The surface that this binder covers, on a nucleotidyltransferase domain-containing protein from Microbacteriaceae, consists of the exposed edge of a beta strand and neighboring helices studded with lysine and arginine. The binder is a miniprotein of 65 residues. Every structure and every change in binding described here comes from a computer model, and none has been observed in an experiment.

The target sequence is: MSEVVFSTVHGSRLYGFAHEGSDHDVFVVTDSHSRRVKHTITPDGIDTTEIGIWRFLQLALSGSHQSVEAVFSPVKVWGPAGDRYRSLIAGIQVGGPEVFDKYERTIRKFCYGDYKKRRHAARLYVNLIQLRRRSSITPALDPELISFCDIVASTLSGDDLARELDVYKPKEASA

The binder starts as: EAPTLEIEYVLDDDDDDDDDFDWFEIQEVKEEYLRLVKGGGGSSADVAIRTLSLYRRFRRRRRRR

The predicted pose of the binder on its target:
């Protein structure tokens, strides 16, 4: 049996979109070399995702937004294997062209979904700006940024948001 | 009482390595499960059968070569 490295809430409860009826999502990282992912959801709506530490690290460093959000979660609960990995995880920086491209692909997919998906696209856009500037994210949004995500989801088309991605590229082409 | 949904699979780096694709499909399965449970229209056996059908389709996609 693999020991827990850490767990964290994730999803709307991490980002700040939660309300009383929101799903309760938990992300669990275990001390395992397995590449298997386990999803468990109970009838009362508790959603748990389990993944081994090494696959988790690969995903985070590759720009998998759920793994990146867990790396930078301010509300990690460290488990029995936590001491083995705490310093490694605390020191992670995430960035580079492949990460940025991965985030952009994910945002573009969310742009063309329903309201909830477009709100996530806006949130990921904020996180992408953070990654470009400081190689980390703050997954929990302050109220101004929550309002921004709601406004974008309510008013911008998928094409409009995708165009914003091009506008915020580094100014390599501009003199 | 409705059963717990459990899904296990290998998350690879190949043409399925984009985790947003796999996570979206998992989220769709989870959302359907919750709708069936919260809807209260079927027995827990009905929920389990429908959930297994969704899981089997997801697993078939995960076994590509």
């Amino acid at each position: 049996m693999s020991e827990v490295v850490f767990s964290t809430v994730h999803g709307s409860r991490l980002y700040g979109f939660a309300h009383e009826g929101s799903d309760h999502d938990v992300f669990v990282v275990t001390d395992s070399h397995s590449r298997r992912v386990k999803h468990t959801i109970t009838p009362d709506g508790i959603d748990t995702t389990e993944i081994g530490i090494w696959r988790f690290l690969q995903l985070a460093l590759s720009g998998s937004h759920q793994s990146v959000e867990a790396v930078f979660s301010p509300v990690k609960v460290w488990g029995p294997a936590g001491d083995r990995y705490r310093s490694l995880i605390a020191g992670i920086q995430v960035g580079g062209p492949e990460v940025f491209d991965k985030y952009e692909r994910t945002i573009r997919k969310f742009c063309y979904g329903d309201y909830k998906k477009r709100r996530h696209a806006a949130r990921l856009y904020v996180n992408l700006i953070q990654l470009r500037r400081r190689s980390s994210i703050t997954p929990a949004l302050d109220p101004e940024l929550i309002s921004f995500c709601d406004i974008v989801a309510s008013t911008l088309s998928g094409d409009d948001l995708a165009r914003e991605l091009d506008v915020y590229k580094p100014k390599e082409a501009s003199a | 009482e409705a059963p717990t949904l459990e899904i296990e699979y290998v998350l690879d780096d190949d043409d399925d390595d984009d985790d947003d694709f796999d996570w979206f499909e998992i989220q769709e399965v989870k959302e359907e499960y919750l709708r069936l449970v919260k809807g209260g229209g079927g027995s827990s056996a009905d929920v389990a059968i429908r959930t297994l059908s969704l899981y089997r389709r997801f697993r078939r996609r995960r076994r590509r070569r």

The binder's first strand pairs with target residues Arg35 to Ile41 through backbone hydrogen bonds. An aspartate-rich loop then leads into a helix that runs past target Lys102, Lys109 and Phe110 and returns toward the strand. Mutations are always in the binder, and each mutant is compared with the parent sequence, meaning the best design so far.

Binder Val10 sits in the strand and rests against target Arg36. Does V10A weaken or strengthen predicted binding? Neither; it holds steady, and the parent sequence stays. Alanine only grazes target Arg35 and Arg36, which suggests that the valine's contact is worth little.

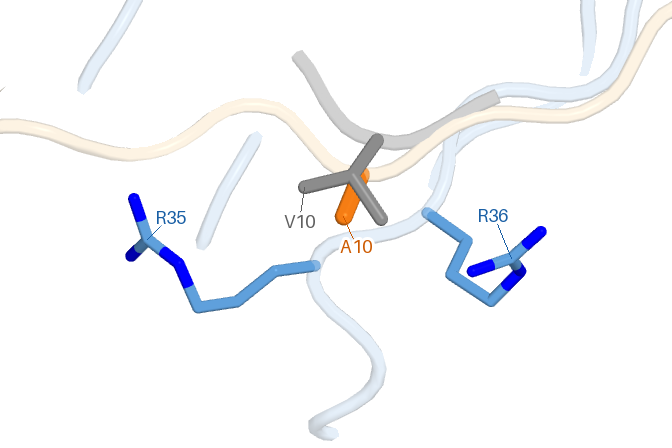
V10A beside target Arg35 and Arg36, with the old side chain in gray, the new one in orange and the target's residues in blue. These views use one predicted model apiece and draw its polar contacts as dashes; some don't hold up in repeat predictions, and the text doesn't count them.

The next mutant combines Y9Q, K30E and E31H. Tyr9 pairs with target Val37 and hydrogen-bonds to His39. In the helix, Lys30 lies against target Ile41 and forms a salt bridge with Asp47, while Glu31 just reaches target Lys116. Briefly, what happens to predicted binding? It is greatly impaired, and the model cannot place the binder reliably. Losing the aromatic ring could matter, as could putting an acid beside target Asp47, but the effects cannot be separated.

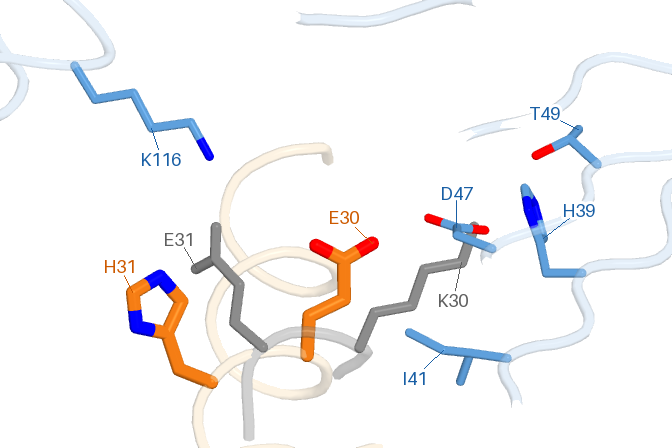
K30E and E31H, laid onto the parent's pose, near target His39, Ile41, Asp47 and Lys116.

Strand residues Leu5 and Ile7 pair with target Ile41 and His39, respectively, and Trp23 in the helix leans on target His39, Thr49 and Gln66. Is the combination of L5K, I7Q and W23H expected to be neutral? No, it is highly detrimental, and no dependable bound structure emerges. All three mutations trade hydrophobic side chains for polar ones, which may undermine the interface or the binder's own fold.

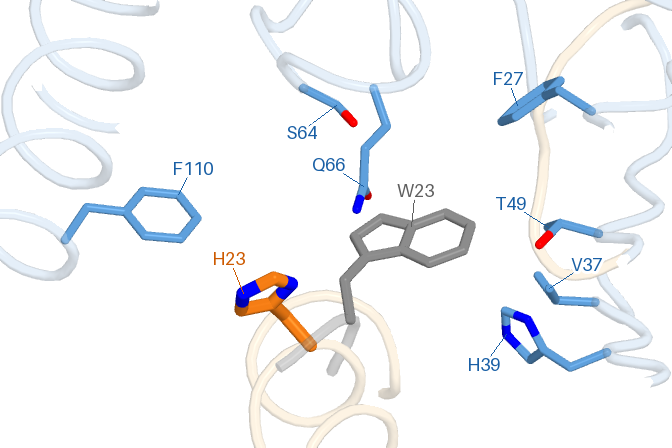
W23H, laid onto the parent's pose, among target residues including His39, Thr49, Gln66 and Phe110.

Now consider L5R, E8F and D13Y. Leu5 touches target Ile41, Glu8 forms a salt bridge with target Arg36, and Asp13 in the loop bridges to target Arg35 and Arg55. Does this mutant weaken or strengthen modelled binding? It weakens it, leaving the binder's position uncertain. Removing two acids and adding an arginine plausibly suits this basic surface poorly, though the loss of leucine could equally be responsible.

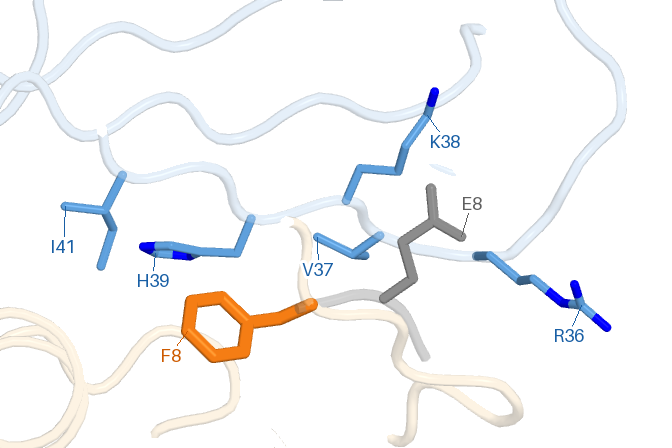
E8F beside the target strand, including Arg36, Val37 and Lys38.

Glu6 forms a salt bridge with target Lys38, Tyr9 hydrogen-bonds to target His39, and Lys30 bridges to target Asp47. In short, what do E6F, Y9F and K30H do to predicted binding? They impair it, and the docking is too doubtful to read contacts from. Phenylalanine lacks tyrosine's hydroxyl and histidine is shorter than lysine and mostly uncharged, but no single mutation can be blamed.

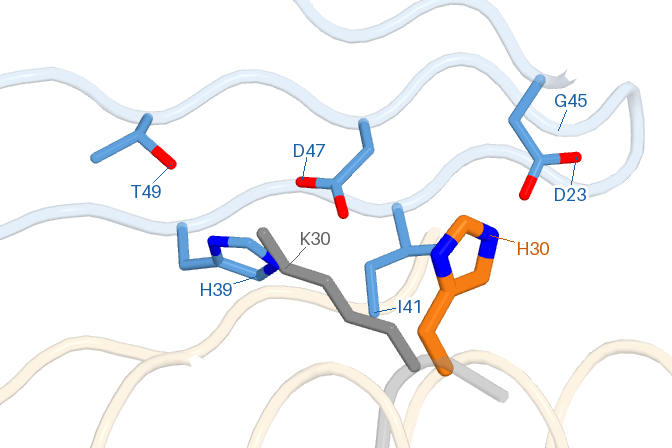
K30H near target Asp23, His39, Ile41 and Asp47.

Glu31 has only a glancing contact with target Lys116. Is E31Q neutral in the prediction? Yes, so the parent sequence is retained. Glutamine brushes target Asp23 instead, and the charge at this position seems dispensable. The salt bridge from binder Lys30 to target Asp47 also disappears without evident cost, so that bridge alone is unlikely to explain the earlier losses.

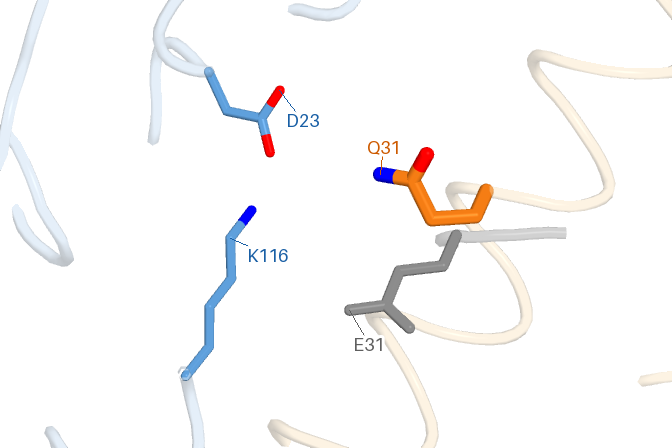
E31Q with target Asp23 and Lys116.

In the loop, Asp12 makes a salt bridge with target Arg35 and a backbone hydrogen bond to Arg55. Is D12E predicted to weaken or strengthen binding? Neither. The longer acid is left barely in reach of the two arginines, so these particular links appear to add little, perhaps because water competes for them.

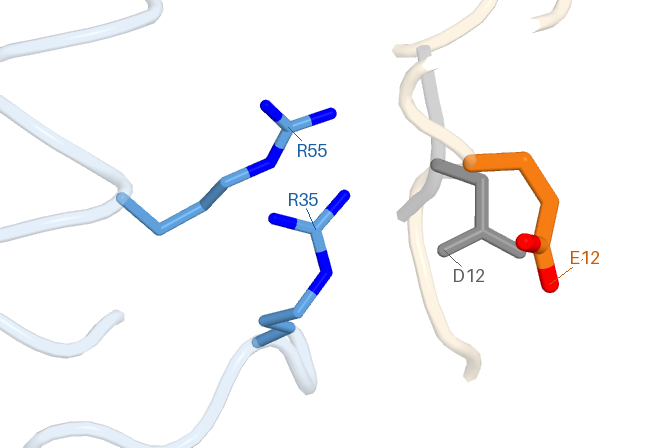
D12E with target Arg35 and Arg55.

Ala2 touches target Pro43, Val10 touches target Arg36, and Phe24 in the helix lies against target Lys109 and Phe110. What is the computed effect of A2M, V10Y and F24V together? Essentially none, and they are not carried forward. Methionine stays against Pro43, tyrosine covers Arg35 and Arg36, and Val24 keeps the contact with Phe110. These positions seem to tolerate changes in size, although gains and losses might be cancelling.

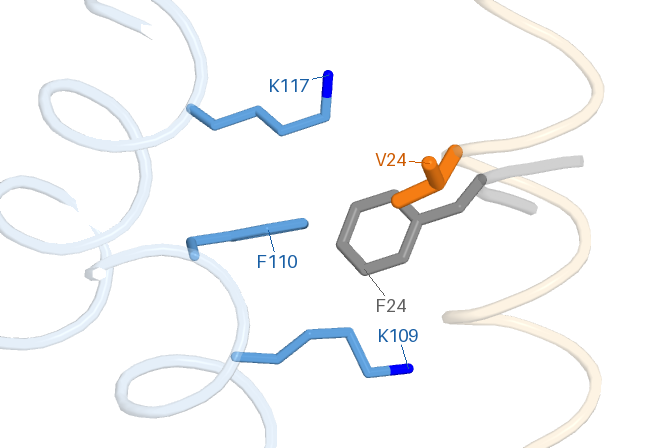
F24V with target Lys109, Phe110 and Lys117.

Glu6 lies along target Lys38 and pairs with its charge. Is E6I a neutral change as far as predicted binding goes? No, it is beneficial, and this mutant becomes the parent sequence. Isoleucine gives up the salt bridge but still rests against the lysine, while binder Asp17 gains contact with target Arg105 and Glu31 bridges to target Lys116. A likely explanation is that a beta-branched side chain favors the strand conformation and suits the hydrocarbon stem of lysine. Hydrophobicity alone may not be enough, since phenylalanine here was part of a weaker mutant.

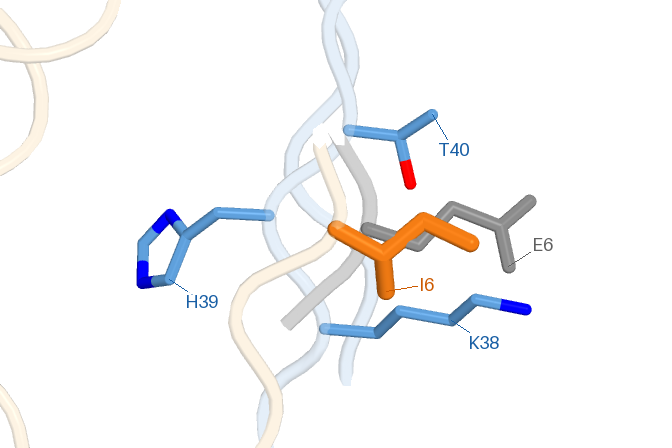
E6I beside target Lys38, His39 and Thr40.

Phe21, in the helix, rests against target Lys109, Phe110 and Lys117. Does F21D weaken or strengthen binding in the model? It strengthens it greatly, and the parent sequence now includes it. Aspartate forms a salt bridge with Lys109. Nearby, binder Trp23 gains contact with target Phe110, and Asp17 bridges to target Lys102. The acid suits its basic neighbors, and removing the bulky ring may also let the helix settle more favorably.

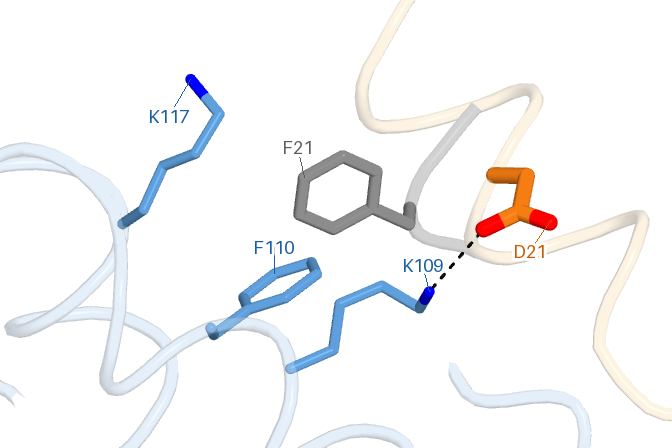
F21D with target Lys109, Phe110 and Lys117.

The new Asp21 pairs with target Lys109. Briefly, how does D21H affect predicted binding? It has no real effect, so aspartate stays. Histidine hardly reaches the lysine, but binder Asp17 and Asp20 take over the charge pairing. The earlier gain may therefore owe more to replacing phenylalanine with a polar residue than to one specific salt bridge.

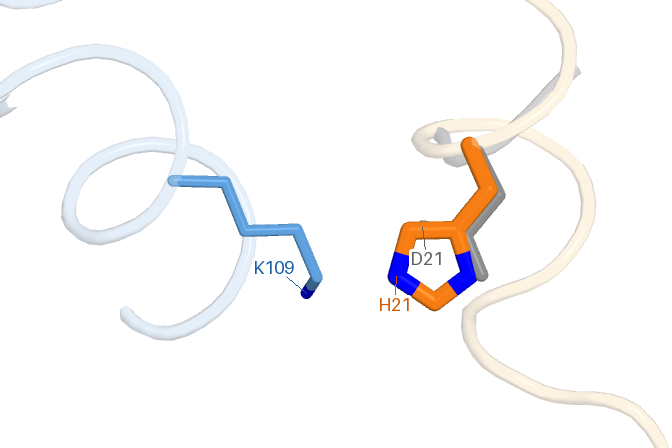
D21H with target Lys109.

Asp13 forms salt bridges with target Arg35 and Arg55. Is D13N expected to be neutral? Yes, and the parent sequence is unchanged. Asparagine keeps only a faint contact with Arg55. As at position 12, a single charge interaction in this acidic loop looks expendable.

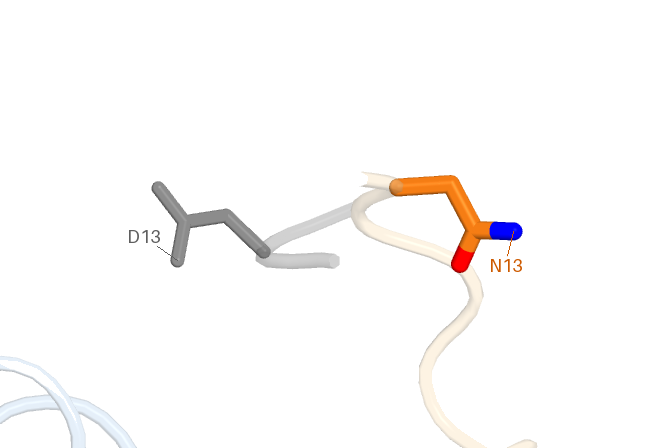
D13N, with the old binder laid onto the new pose and no target residue close enough to be drawn.

The next mutant carries V10E, L11V and Q27M. In this parent sequence, Val10 skims target Arg35 and Arg36, and Gln27 skims target Lys116. Leu11 pairs with the backbone of target Arg35 and nestles against Val37 and Leu59. Do the mutations weaken or strengthen predicted binding? They weaken it. Glu10 gains a salt bridge with Arg35 as binder Asp12 loses its own, and Met27 meets target Lys117. Val11 retains the backbone pairing but no longer reaches Leu59. That lost hydrophobic contact is a plausible cause, though it is not tested alone.

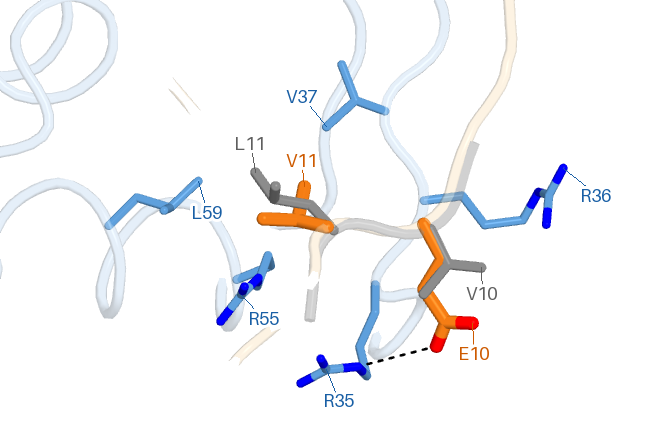
L11V and V10E with target Arg35, Arg36, Val37, Arg55 and Leu59.

Leu5 lies against target Ile41, and Asp19 binds target Ser64 and Lys102. Lys30 now bridges to target Asp23, Asp25 and Asp47. What do L5I, D19E and K30M mean for modelled binding? They impair it severely, and the model offers no trustworthy placement. Methionine cannot pair with the cluster of acids, but the two conservative mutations also alter shape or reach and may share the blame.

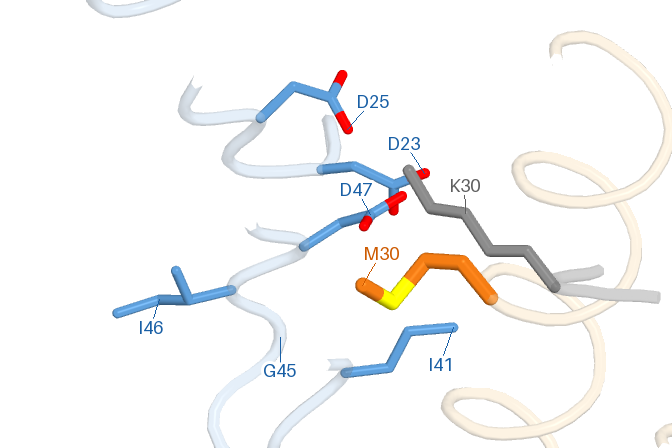
K30M near target Asp23, Asp25, Ile41 and Asp47.

Leu5 meets target Ile41 through both its backbone and its side chain. Is L5A, on its own, predicted to be neutral? No, it is strongly detrimental. The backbone hydrogen bond survives, but the side-chain contact is gone, and binder Leu11 also loses touch with target Leu59. Strand pairing seems to need hydrophobic support here. This fits the poor results of the other mutants at position 5, and the one with isoleucine hints that shape could matter too.

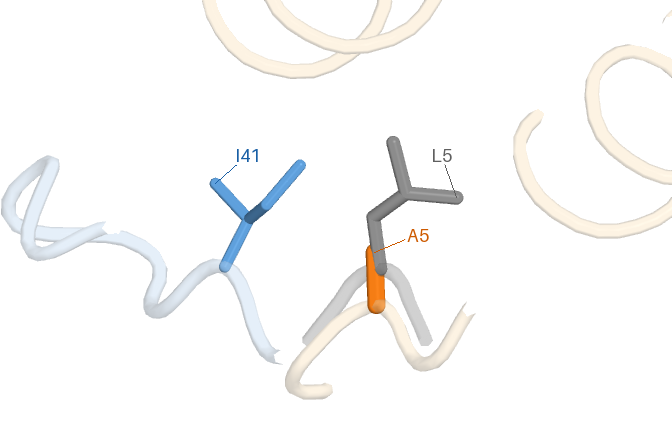
L5A with target Ile41.

Glu1 has no lasting contact with the target. Asp16, just before the helix, makes a backbone hydrogen bond to target Lys102, and Asp20 bridges to that lysine, hydrogen-bonds to Thr106 and touches Lys109. Do E1N, D16P and D20E weaken or strengthen predicted binding? They strengthen it, and all three enter the parent sequence. Asn1 remains free of the target, and Pro16 keeps the backbone bond. Glu20 hydrogen-bonds to target His65, including its backbone, while still touching Thr106. The longer reach of glutamate may help, as may a loop stiffened by proline, but the credit belongs to the set.

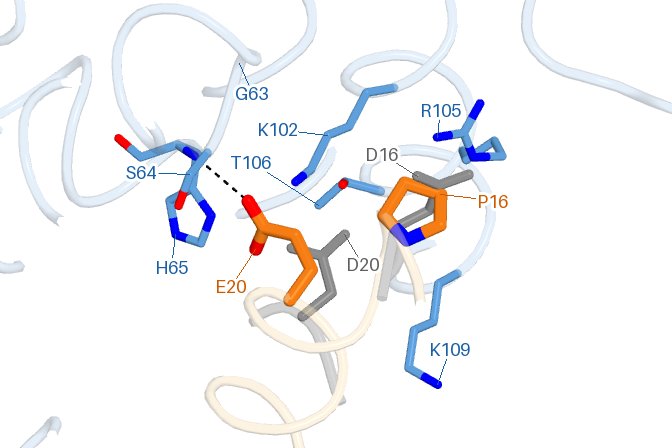
D20E and D16P among target residues including His65, Lys102, Thr106 and Lys109.

Within the helix, Phe24 lies against target Lys109, Phe110 and Lys117, Ile26 touches target His39, and Val29 makes no stable contact. Briefly, what do F24E, I26V and V29A do to computed binding? They impair it greatly, and the parent sequence stands. Glu24 forms salt bridges with both lysines but leaves Phe110, Val26 still touches His39, and Ala29 stays clear. Binder Leu11 loses its backbone pairing with target Arg35, and Glu20 its bond to the His65 backbone. Since valine at position 24 kept the Phe110 contact and was tolerated in an earlier mutant, nonpolar character may be what counts there. Trimming the other two side chains could also destabilize the binder.

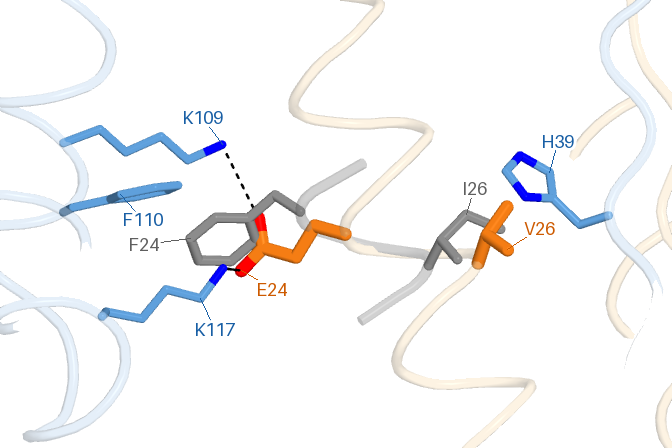
F24E and I26V with target His39, Lys109, Phe110 and Lys117.

The best design overall carries E1N, E6I, D16P, D20E and F21D. It is predicted to bind far better than the starting design, with a confidently modelled interface.

Its sequence is: NAPTLIIEYVLDDDDPDDDEDDWFEIQEVKEEYLRLVKGGGGSSADVAIRTLSLYRRFRRRRRRR

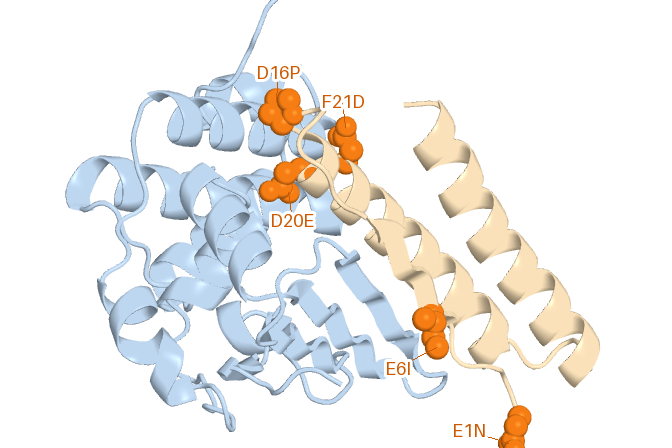
The whole final complex, with the target in pale blue, the binder in pale orange and the side chains that differ from the start as orange spheres.

For this target, the predictions favor a strand that pairs with Arg35 to Ile41 and backs its hydrogen bonds with hydrophobic side chains. The clearest cases are binder Leu5 against target Ile41 and Ile6 along target Lys38. Keeping Tyr9 by target His39 and Leu11 by target Leu59 is also favored, on evidence from combined mutations only.

In the helix, the predictions favor aspartate or histidine over phenylalanine at position 21, near target Lys109, and the combination that includes Pro16 and a Glu20 reaching target His65. Less certainly, they favor Trp23 and a nonpolar residue at position 24 against target Phe110, with Lys30 facing the target's acidic cluster. Binder positions 10, 12, 13 and 31 tolerate the single mutations tried. The changes to avoid are shrinking Leu5 and, probably, giving up hydrophobic contact with target Leu59 or Phe110, because even on this basic surface, added salt bridges do not guarantee better predicted binding.